Substitutions in a minibinder against endoribonuclease YbeY

The starting design is a 78-residue minibinder that lays two helices across a surface of strands, loops and helix on the bacterial endoribonuclease YbeY. All structures and binding outcomes here are computed predictions, with no measured affinities behind them.

Target sequence: MRRTFRKKQKNLNVIVNSEISAEHSANSIDKSKWEKLAVGTLQAEGIHTGELNLIFVDSESMKELNENHLGKSEPTDVLAFPLDSVDTTPSETPILLGDVIICPEKAEENAQLQNKTFEEEIALLVLHGILHILGYDHAHTDEKVVMKKREEQLMSELYRS

Starting binder sequence: MSEEEKEKKIRIIPAAELLMKNKKNYIEKAEKFIEEYKKDGKENNEEAIEVFKERREKAIELYEKIKKLFEKVLKELQ

The predicted pose of the binder on its target:
């Protein structure tokens, strides 16, 4: 049975911004596609209220953000800045889940190295960043296996289906 | 600094500004909720207040790190 995104939960909002020069990107960013994937990922994780910022930046911005160790990530193609938890935020107010920052240029390089499409790699980074926002970690081998398995399930259910 | 290096650095500015704005908005939200929970006066509110204080402090730290990056980039572009 195929799973589709049929509706958007009230008060769950993904704001997509691209701070990339058209001159430095071989591929345009389909903001609607990634908004829908991010919403679906959050819903699949049981999150039905809140706000997430999804931000696409060029490689120089990602380099500087990563070198200053400003986010929760070791890969140079995605960073996550978690903020609120649903469990501890008052129900009357939107929850600020945090920011996911993706570098499409690095994603394209990695996709080529792994013989994958650019869009498949971006989808994985969206899922990866959101799982970090929600508290998944990959600092230890056991955590890495759990997170990777969940990423593969979400890719299968939400992107490939 | 070469013209190419300047063009690369200038692109950091809007990304940093967006992140600073997001953190500033969160800091203001957390301060508002702390104030509201204190005025409400319920005993269980003390735990929620402490959580928001911790998250506010984390957001301030991140804001200041991003601000330092922003100021560094502005200085390099002069």
């Amino acid at each position: 049975m195929r799973r589709t995104f049929r509706k958007k939960q009230k008060n769950l909002n993904v704001i997509v911004n691209s701070e990339i020069s058209a001159e430095h990107s071989a591929n345009s960013i389909d903001k609607s596609k990634w908004e829908k994937l991010a919403v679906g990922t959050l819903q699949a994780e049981g999150i039905h209220t809140g706000e997430l910022n999804l931000i696409f930046v060029d490689s120089e911005s990602m380099k500087e953000l990563n070198e200053n160790h400003l986010g929760k990530s070791e890969p140079t193609d995605v960073l996550a800045f978690p903020l609120d938890s649903v469990d501890t935020t008052p129900s009357e107010t939107p929850i600020l889940l945090g920011d996911v920052i993706i570098c499409p240029e690095k994603a394209e390089e990695n996709a080529q190295l792994q013989n994958k499409t650019f869009e498949e790699e971006i989808a994985l980074l969206v899922l990866h960043g959101i799982l970090h926002i929600l508290g998944y970690d990959h600092a230890h081998t056991d955590e890495k296996v759990v997170m990777k398995k969940r990423e593969e399930q979400l890719m299968s259910e939400l992107y490939r289906s | 600094m070469s013209e190419e290096e300047k063009e690369k650095k200038i692109r950091i500015i809007p990304a940093a500004e967006l992140l600073m704005k997001n953190k500033k908005n969160y800091i203001e939200k957390a301060e508002k909720f702390i104030e509201e929970y204190k005025k409400d006066g319920k005993e269980n509110n003390e735990e929620a207040i402490e959580v928001f204080k911790e998250r506010r402090e984390k957001a301030i730290e991140l804001y200041e790190k991003i601000k330092k990056l922003f100021e560094k980039v502005l200085k390099e572009l002069q």

In binder helix 1, I12 rests against target E60, S61 and E64, while L19 reaches target L65, F81, D99 and I101. Farther along, binder K23 forms a salt bridge with target D99, and binder Y26 lies against target L83, D84 and L96. Helix 2 adds salt bridges from R55 to target D84 and from K72 to target E64. Each mutant below alters the binder and is compared with the baseline, meaning the best design up to that point.

The first mutant is K58E, which replaces a helix 2 lysine that only grazes target P82. Predicted binding is reduced. The mutant cannot be placed reliably on the target, so its contacts offer no explanation. One possibility is that a carboxylate is unwelcome near the acidic loop carrying target D84.

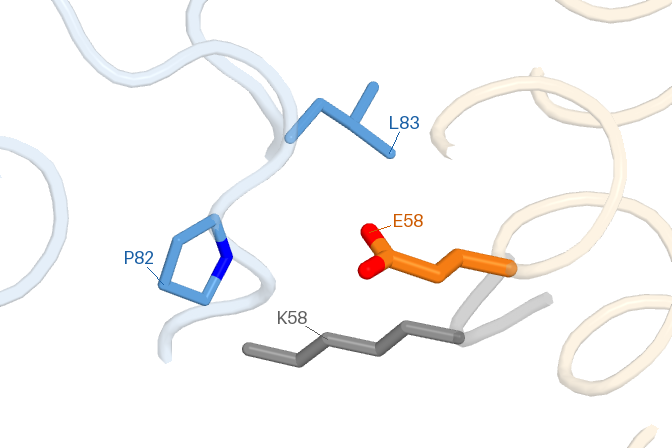
K58E beside target P82 and L83, with the old side chain in gray, the new one in orange and target residues in blue. These views use one predicted model apiece and draw its polar contacts as dashes; a bond that most other predictions lack is treated as absent in the text.

A15V + D40E changes two positions in helix 1. A15 makes faint contact with target E19, V57 and S61, and D40 has no lasting contact. The modelled interaction gets much stronger, and this mutant becomes the baseline. V15 sits snugly against all three target residues, while E40 stays out of the interface. Elsewhere, binder K29 gains a salt bridge to target E51 and binder K9 loses one to target E60. Valine's two extra methyl groups plausibly fill space that alanine leaves empty, though neither substitution is tested alone.

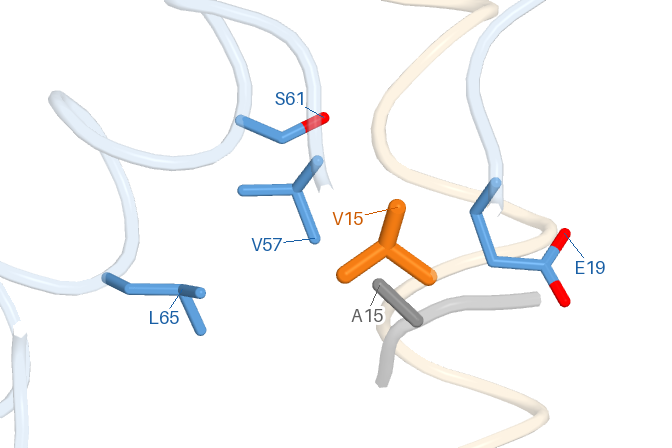
A15V among target E19, V57, S61 and L65.

I12Y + K58A replaces the helix 1 isoleucine lying against target S61 and E64, along with the lysine that now touches target L83 and hydrogen bonds to the backbone of target P82. Predicted binding is greatly reduced. Y12 keeps its neighbours and also reaches target L65, but A58 loses hold of the loop. The ring may be too bulky, the lysine may be missed, or both.

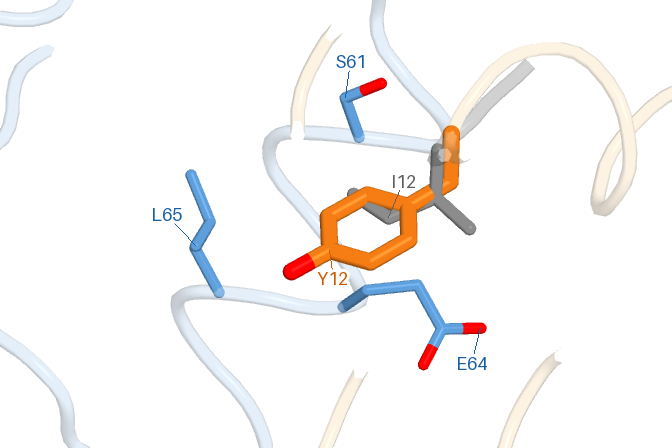
I12Y with target S61, E64 and L65.

A48S adds a hydroxyl to a helix 2 alanine that brushes target P90. This leaves predicted binding essentially unchanged, and the baseline keeps alanine. Serine makes fuller contact with the proline, but so small an addition at the edge of the interface probably buries little extra surface.

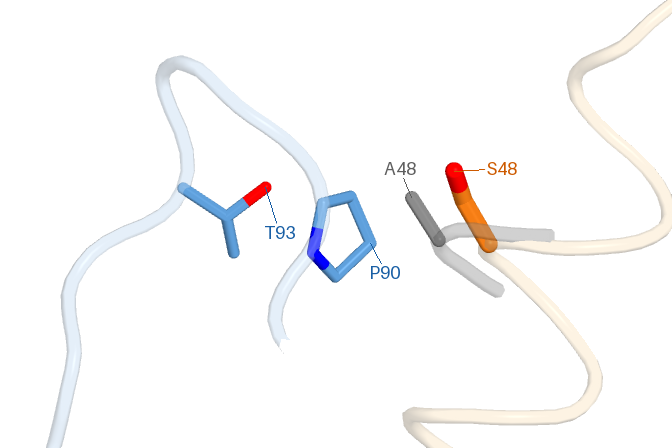
A48S near target P90 and T93.

In K23H, the helix 1 lysine that forms a salt bridge with target D99 becomes histidine. Predicted binding is improved, and the substitution is carried forward. H23 hydrogen bonds to target D99, and binder Y26 gains a bond to the same aspartate. In helix 2, A48 meets target T93 and V51 moves from target P90 to T89, while binder K29 loses its bridge to target E51. A compact, largely neutral side chain may suit this spot near target F81 better than lysine, whose charge is costly to pull out of water.

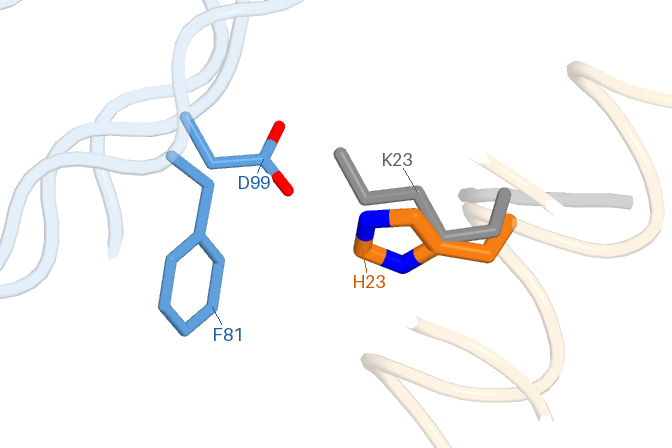
K23H next to target F81 and D99.

H23M puts methionine at the same position, in place of the histidine bonded to target D99. The modelled interaction is about as strong as before, so H23 stays. Methionine only skims target F81 and D99, while binder Y26 settles against the aspartate. Since the hydrogen bond can go at little cost, the earlier gain probably owes more to removing lysine than to that bond.

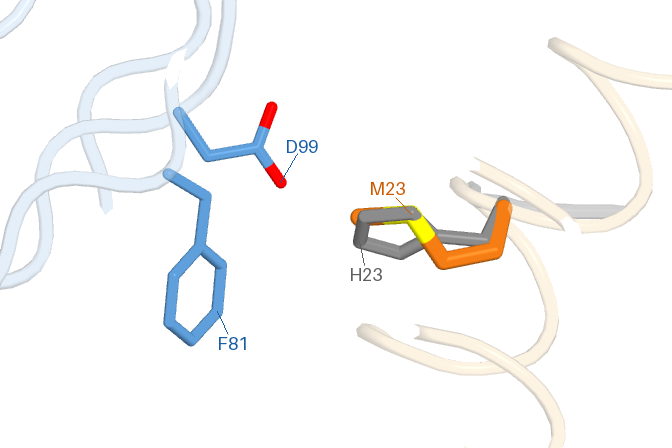
H23M next to target F81 and D99.

V15N + L69K exchanges two hydrophobic residues for polar ones. V15 in helix 1 sits among target E19, V57 and S61, and L69 in helix 2 leans on target E64. The modelled interaction gets much weaker. No dependable bound arrangement emerges, so the new contacts are unknown. Burying an amide where valine fitted could be costly, but the effect of the lysine cannot be separated from it.

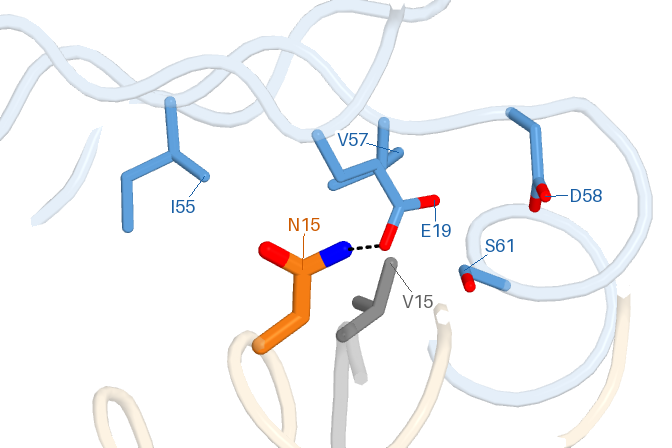
V15N with target E19, I55, V57, D58 and S61.

E64D shortens the binder's own E64, a helix 2 residue with no persistent target contact. Predicted binding is effectively unchanged, and the substitution is not kept. Aspartate also stays clear of the target and carries the same charge, which probably leaves the interface undisturbed.

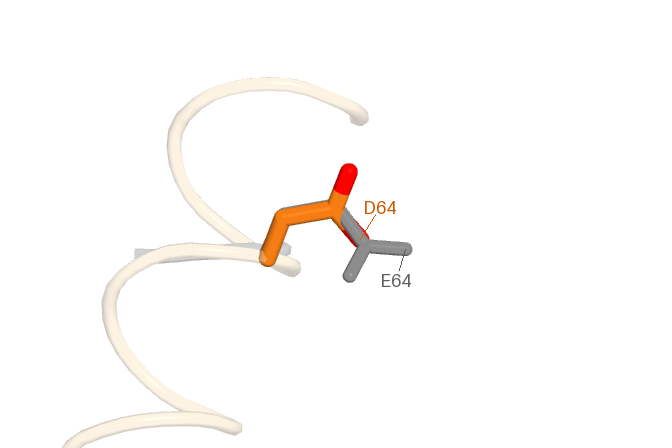
Binder E64D, with no target residue near enough to be drawn.

F33Y + K72Q alters opposite ends of the interface, where F33 in helix 1 lies on target P94 and K72 in helix 2 pairs with target E64. The modelled interaction holds steady, and the baseline stands. Y33 preserves the contact with the proline, Q72 gives up the salt bridge, and binder V15 loses touch with target E19. Either ring seems adequate, and the bridge may be worth little because water competes for charges at the rim.

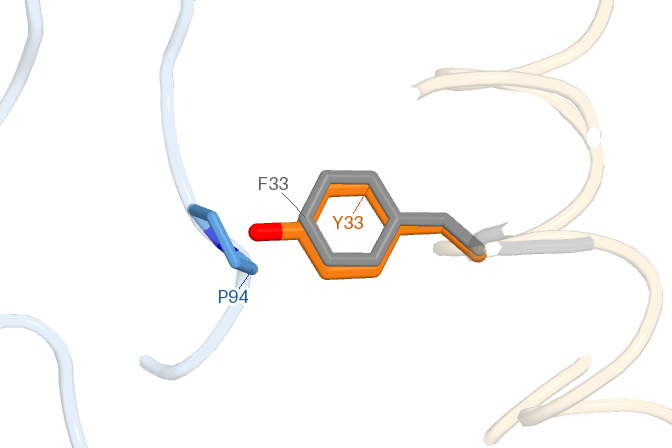
F33Y beside target P94.

F33L + R55N replaces the same ring on target P94 together with a helix 2 arginine. R55 forms a salt bridge with target D84, hydrogen bonds to the backbone of target P94 and rests on target L96. The pair reduces predicted binding. L33 scarcely reaches the proline, and N55 keeps only a simple contact with target D84. Asparagine lacks the length and charge to link those sites, a likely cost, although the smaller residue at position 33 may contribute.

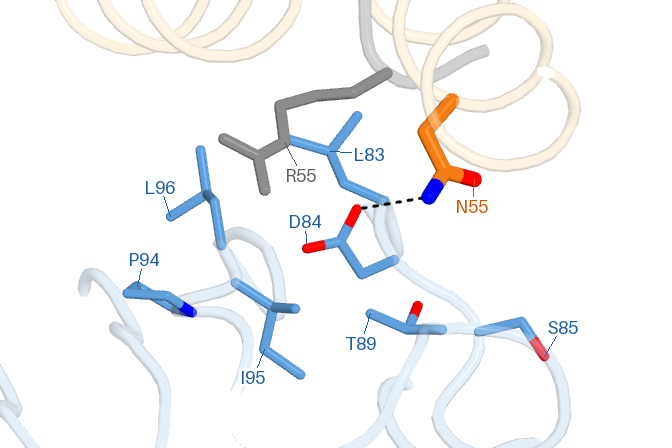
R55N with target L83, D84, S85, T89, P94, I95 and L96.

K8Y + K58V removes two lysines. K8 in helix 1 touches target E60, and K58 lies along target L83 and, in this baseline, hydrogen bonds to its backbone. Predicted binding is sharply reduced. Both new residues keep their neighbours, but valine cannot make the side-chain hydrogen bond, and binder Y26 loses its bonds to target N53 and D99. Together with the glutamate and alanine mutants, this suggests a preference for lysine at position 58, though only K58E tests the position alone.

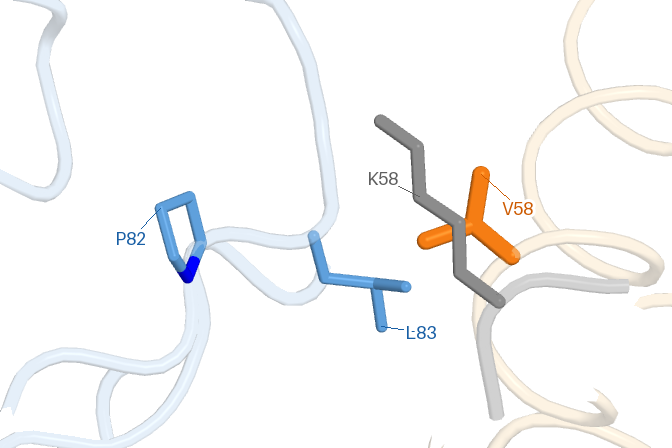
K58V beside target P82 and L83.

N22E introduces a charge in helix 1, where asparagine lightly contacts target strand residues N53 and I55. The modelled interaction becomes far weaker. E22 retains only a glancing contact with target N53, and nearby packing changes, with binder V15 losing target S61 and binder L19 losing target L65. A longer, negative side chain is probably hard to accommodate over strands that already carry target E51 and D99. A residue with few contacts is therefore not always free to vary.

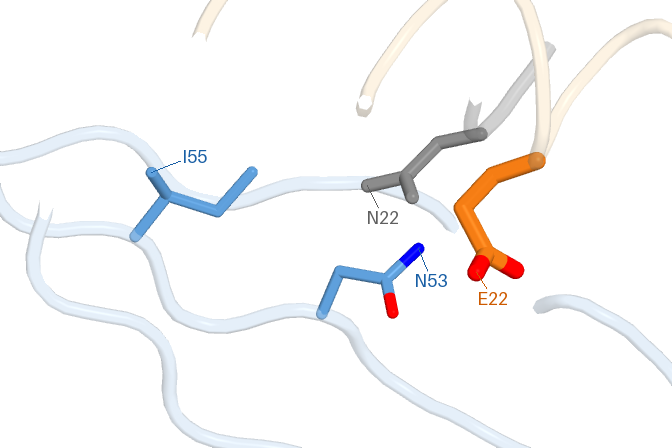
N22E with target N53 and I55.

R11S + L19F changes two helix 1 residues, R11 against target H24 and D58, and L19 against target L65 and I101. Here predicted binding is greatly reduced. S11 hydrogen bonds to target D58 and F19 meets target F81, D99 and I101, but the binder shifts, and its Y26 exchanges bonds to target N53 and D99 for one to target D84. The larger ring may push the helix out of position, although loss of the arginine could also matter.

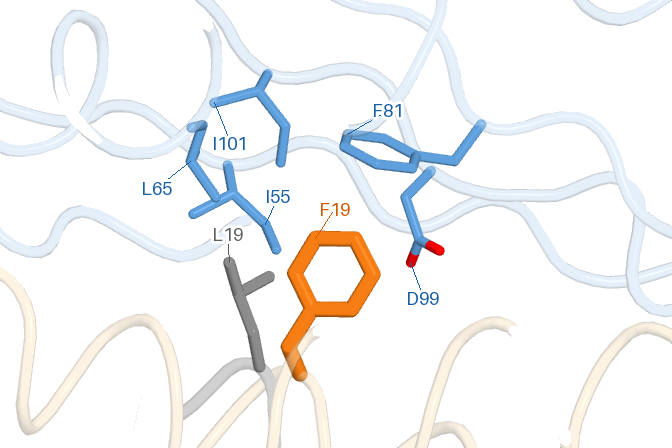
L19F among target I55, L65, F81, D99 and I101.

Y26T replaces the helix 1 tyrosine that hydrogen bonds to target N53 and D99 and covers target L83 and L96. Predicted binding is about unchanged, and tyrosine stays in the baseline. T26 keeps only the contact with target L96, and binder F33 and F52 both lose target P94. The contacts do not explain this tolerance, which cautions against blaming other outcomes on lost Y26 bonds.

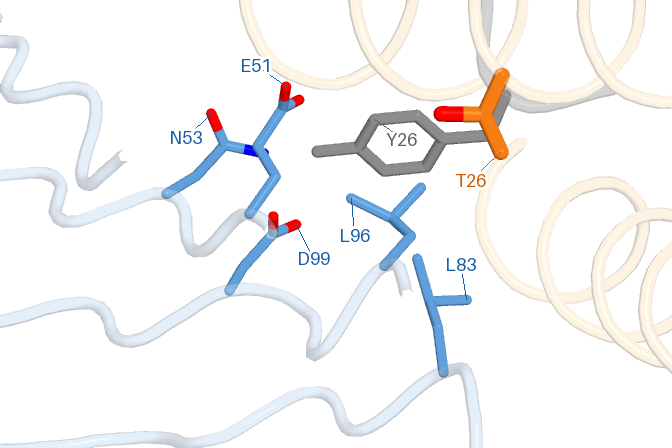
Y26T with target E51, N53, L83, L96 and D99.

P14R + Y26S trims that tyrosine, with the same four target partners, to serine and replaces a helix 1 proline that just reaches target E19. The modelled interaction gets weaker. R14 lies against target E19, S26 hardly meets target L83 and L96, and binder K9 loses a salt bridge to target E64 as binder R11 gains one to target D58. Serine may lack the minimum bulk that threonine supplies against target L96, but the new arginine could equally be responsible.

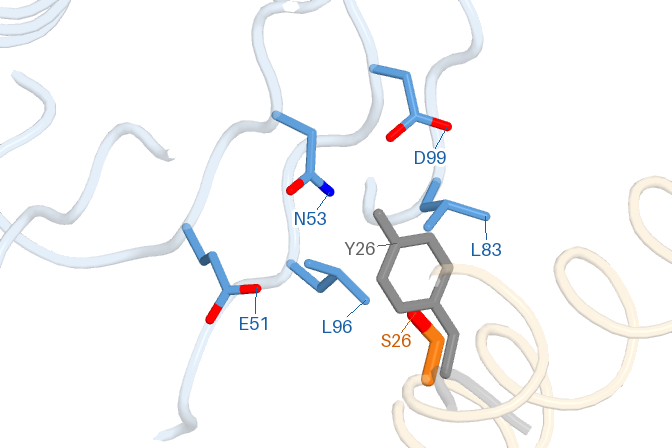
Y26S with target E51, N53, L83, L96 and D99.

E47R + L69M sits in helix 2, where E47 contacts target P90 and L69 contacts target E64. There is no appreciable change in predicted binding, and neither substitution is kept. R47 adds hydrogen bonds to the side chain and backbone of target T88, and M69 spreads across target E64, L65 and N68. The cost of ordering these flexible side chains may offset their extra contacts.

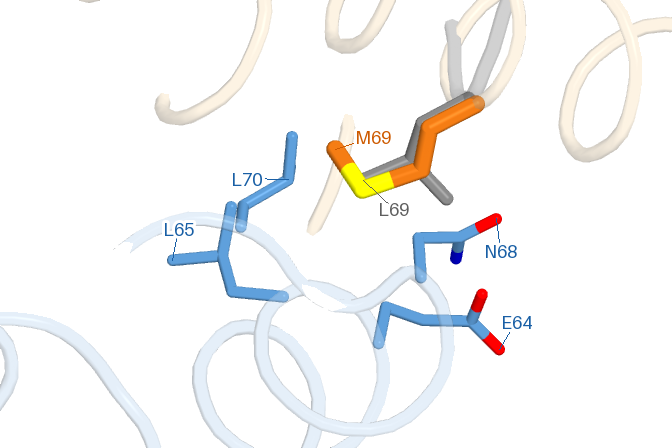
L69M beside target E64, L65, N68 and L70.

Y37E + A59I changes two residues with marginal contacts, Y37 in helix 1 near target E92 and P94, and A59 in helix 2 near target L83. Predicted binding is reduced. I59 now presses against target L83, but E37 finds no stable partner, and binder E47 and A48 lose target P90 and T93, respectively. Repulsion from target E92 or crowding by the isoleucine could be loosening the fit along this loop.

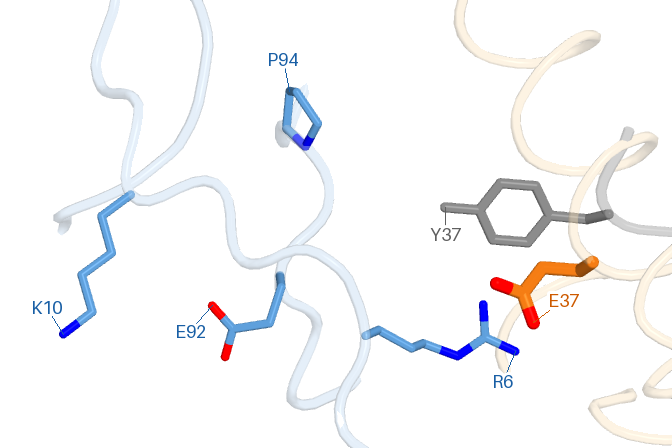
Y37E with target R6, K10, E92 and P94.

I12H places a polar ring in helix 1, where isoleucine currently rests on target E60 and E64. The modelled interaction gets much weaker. H12 touches both glutamates and target S61, and hydrogen bonds to the serine's backbone, yet the binder shifts and loses distant contacts with target P90 and T93. In line with the mutant containing I12Y, this site seems to suit a branched aliphatic side chain better than a ring, perhaps because it fits along the nonpolar stems of the glutamates.

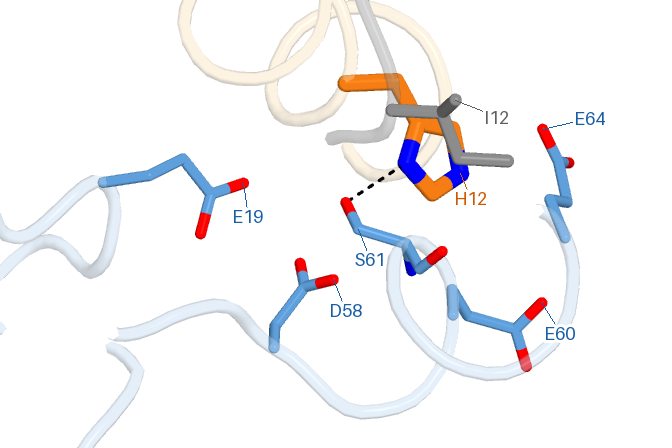
I12H among target E19, D58, E60, S61 and E64.

I66D puts an acid in helix 2, replacing an isoleucine that has no consistent target contact in the baseline. Predicted binding is improved, and this mutant becomes the baseline. D66 hydrogen bonds to target H69, binder K65 gains a bond to that histidine's backbone, and binder K29 recovers its salt bridge with target E51. The likely benefit is that an idle hydrophobic group gives way to a polar one with a partner in reach.

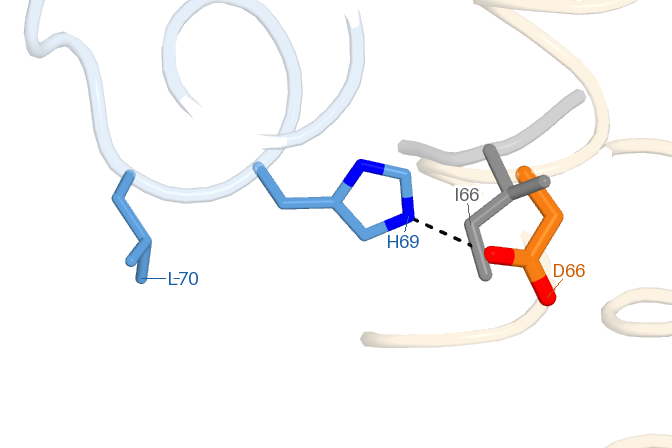
I66D beside target H69 and L70.

The best design overall is A15V + K23H + D40E + I66D. Its interface is modelled with confidence, and its predicted binding is greatly improved over the start.

Final binder sequence: MSEEEKEKKIRIIPVAELLMKNHKNYIEKAEKFIEEYKKEGKENNEEAIEVFKERREKAIELYEKDKKLFEKVLKELQ

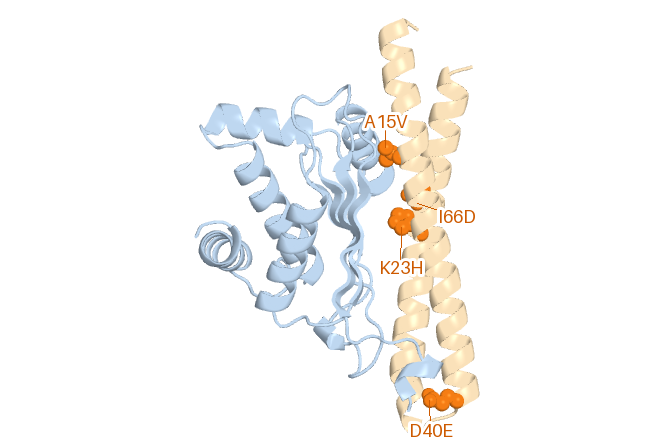
The final complex, with the target in pale blue, the binder in pale orange and the side chains that differ from the start as orange spheres.

Against YbeY, the predictions favor a row of closely fitted aliphatic side chains on binder helix 1: I12 against target E60, S61 and E64, V15 against target E19, V57 and S61, and L19 against target L65. They favor a largely neutral residue at binder position 23, where histidine and methionine serve about equally beside target D99, and asparagine over glutamate at position 22. Binder position 26 accepts tyrosine or threonine, both of which reach target L96.

On helix 2, the predictions favor polar side chains that reach specific partners: R55 linking target D84 to the backbone of target P94, K58 bonding to the target backbone at P82 or L83, and D66 bonding to target H69. They disfavor acids at binder positions 22 and 58 and rings at position 12. Paired substitutions also suggest, less firmly, avoiding asparagine at position 15, phenylalanine at 19 and shorter residues at 55 or 58. Extra contacts at the rim, such as those from binder positions 47, 48 and 69, bring little predicted gain.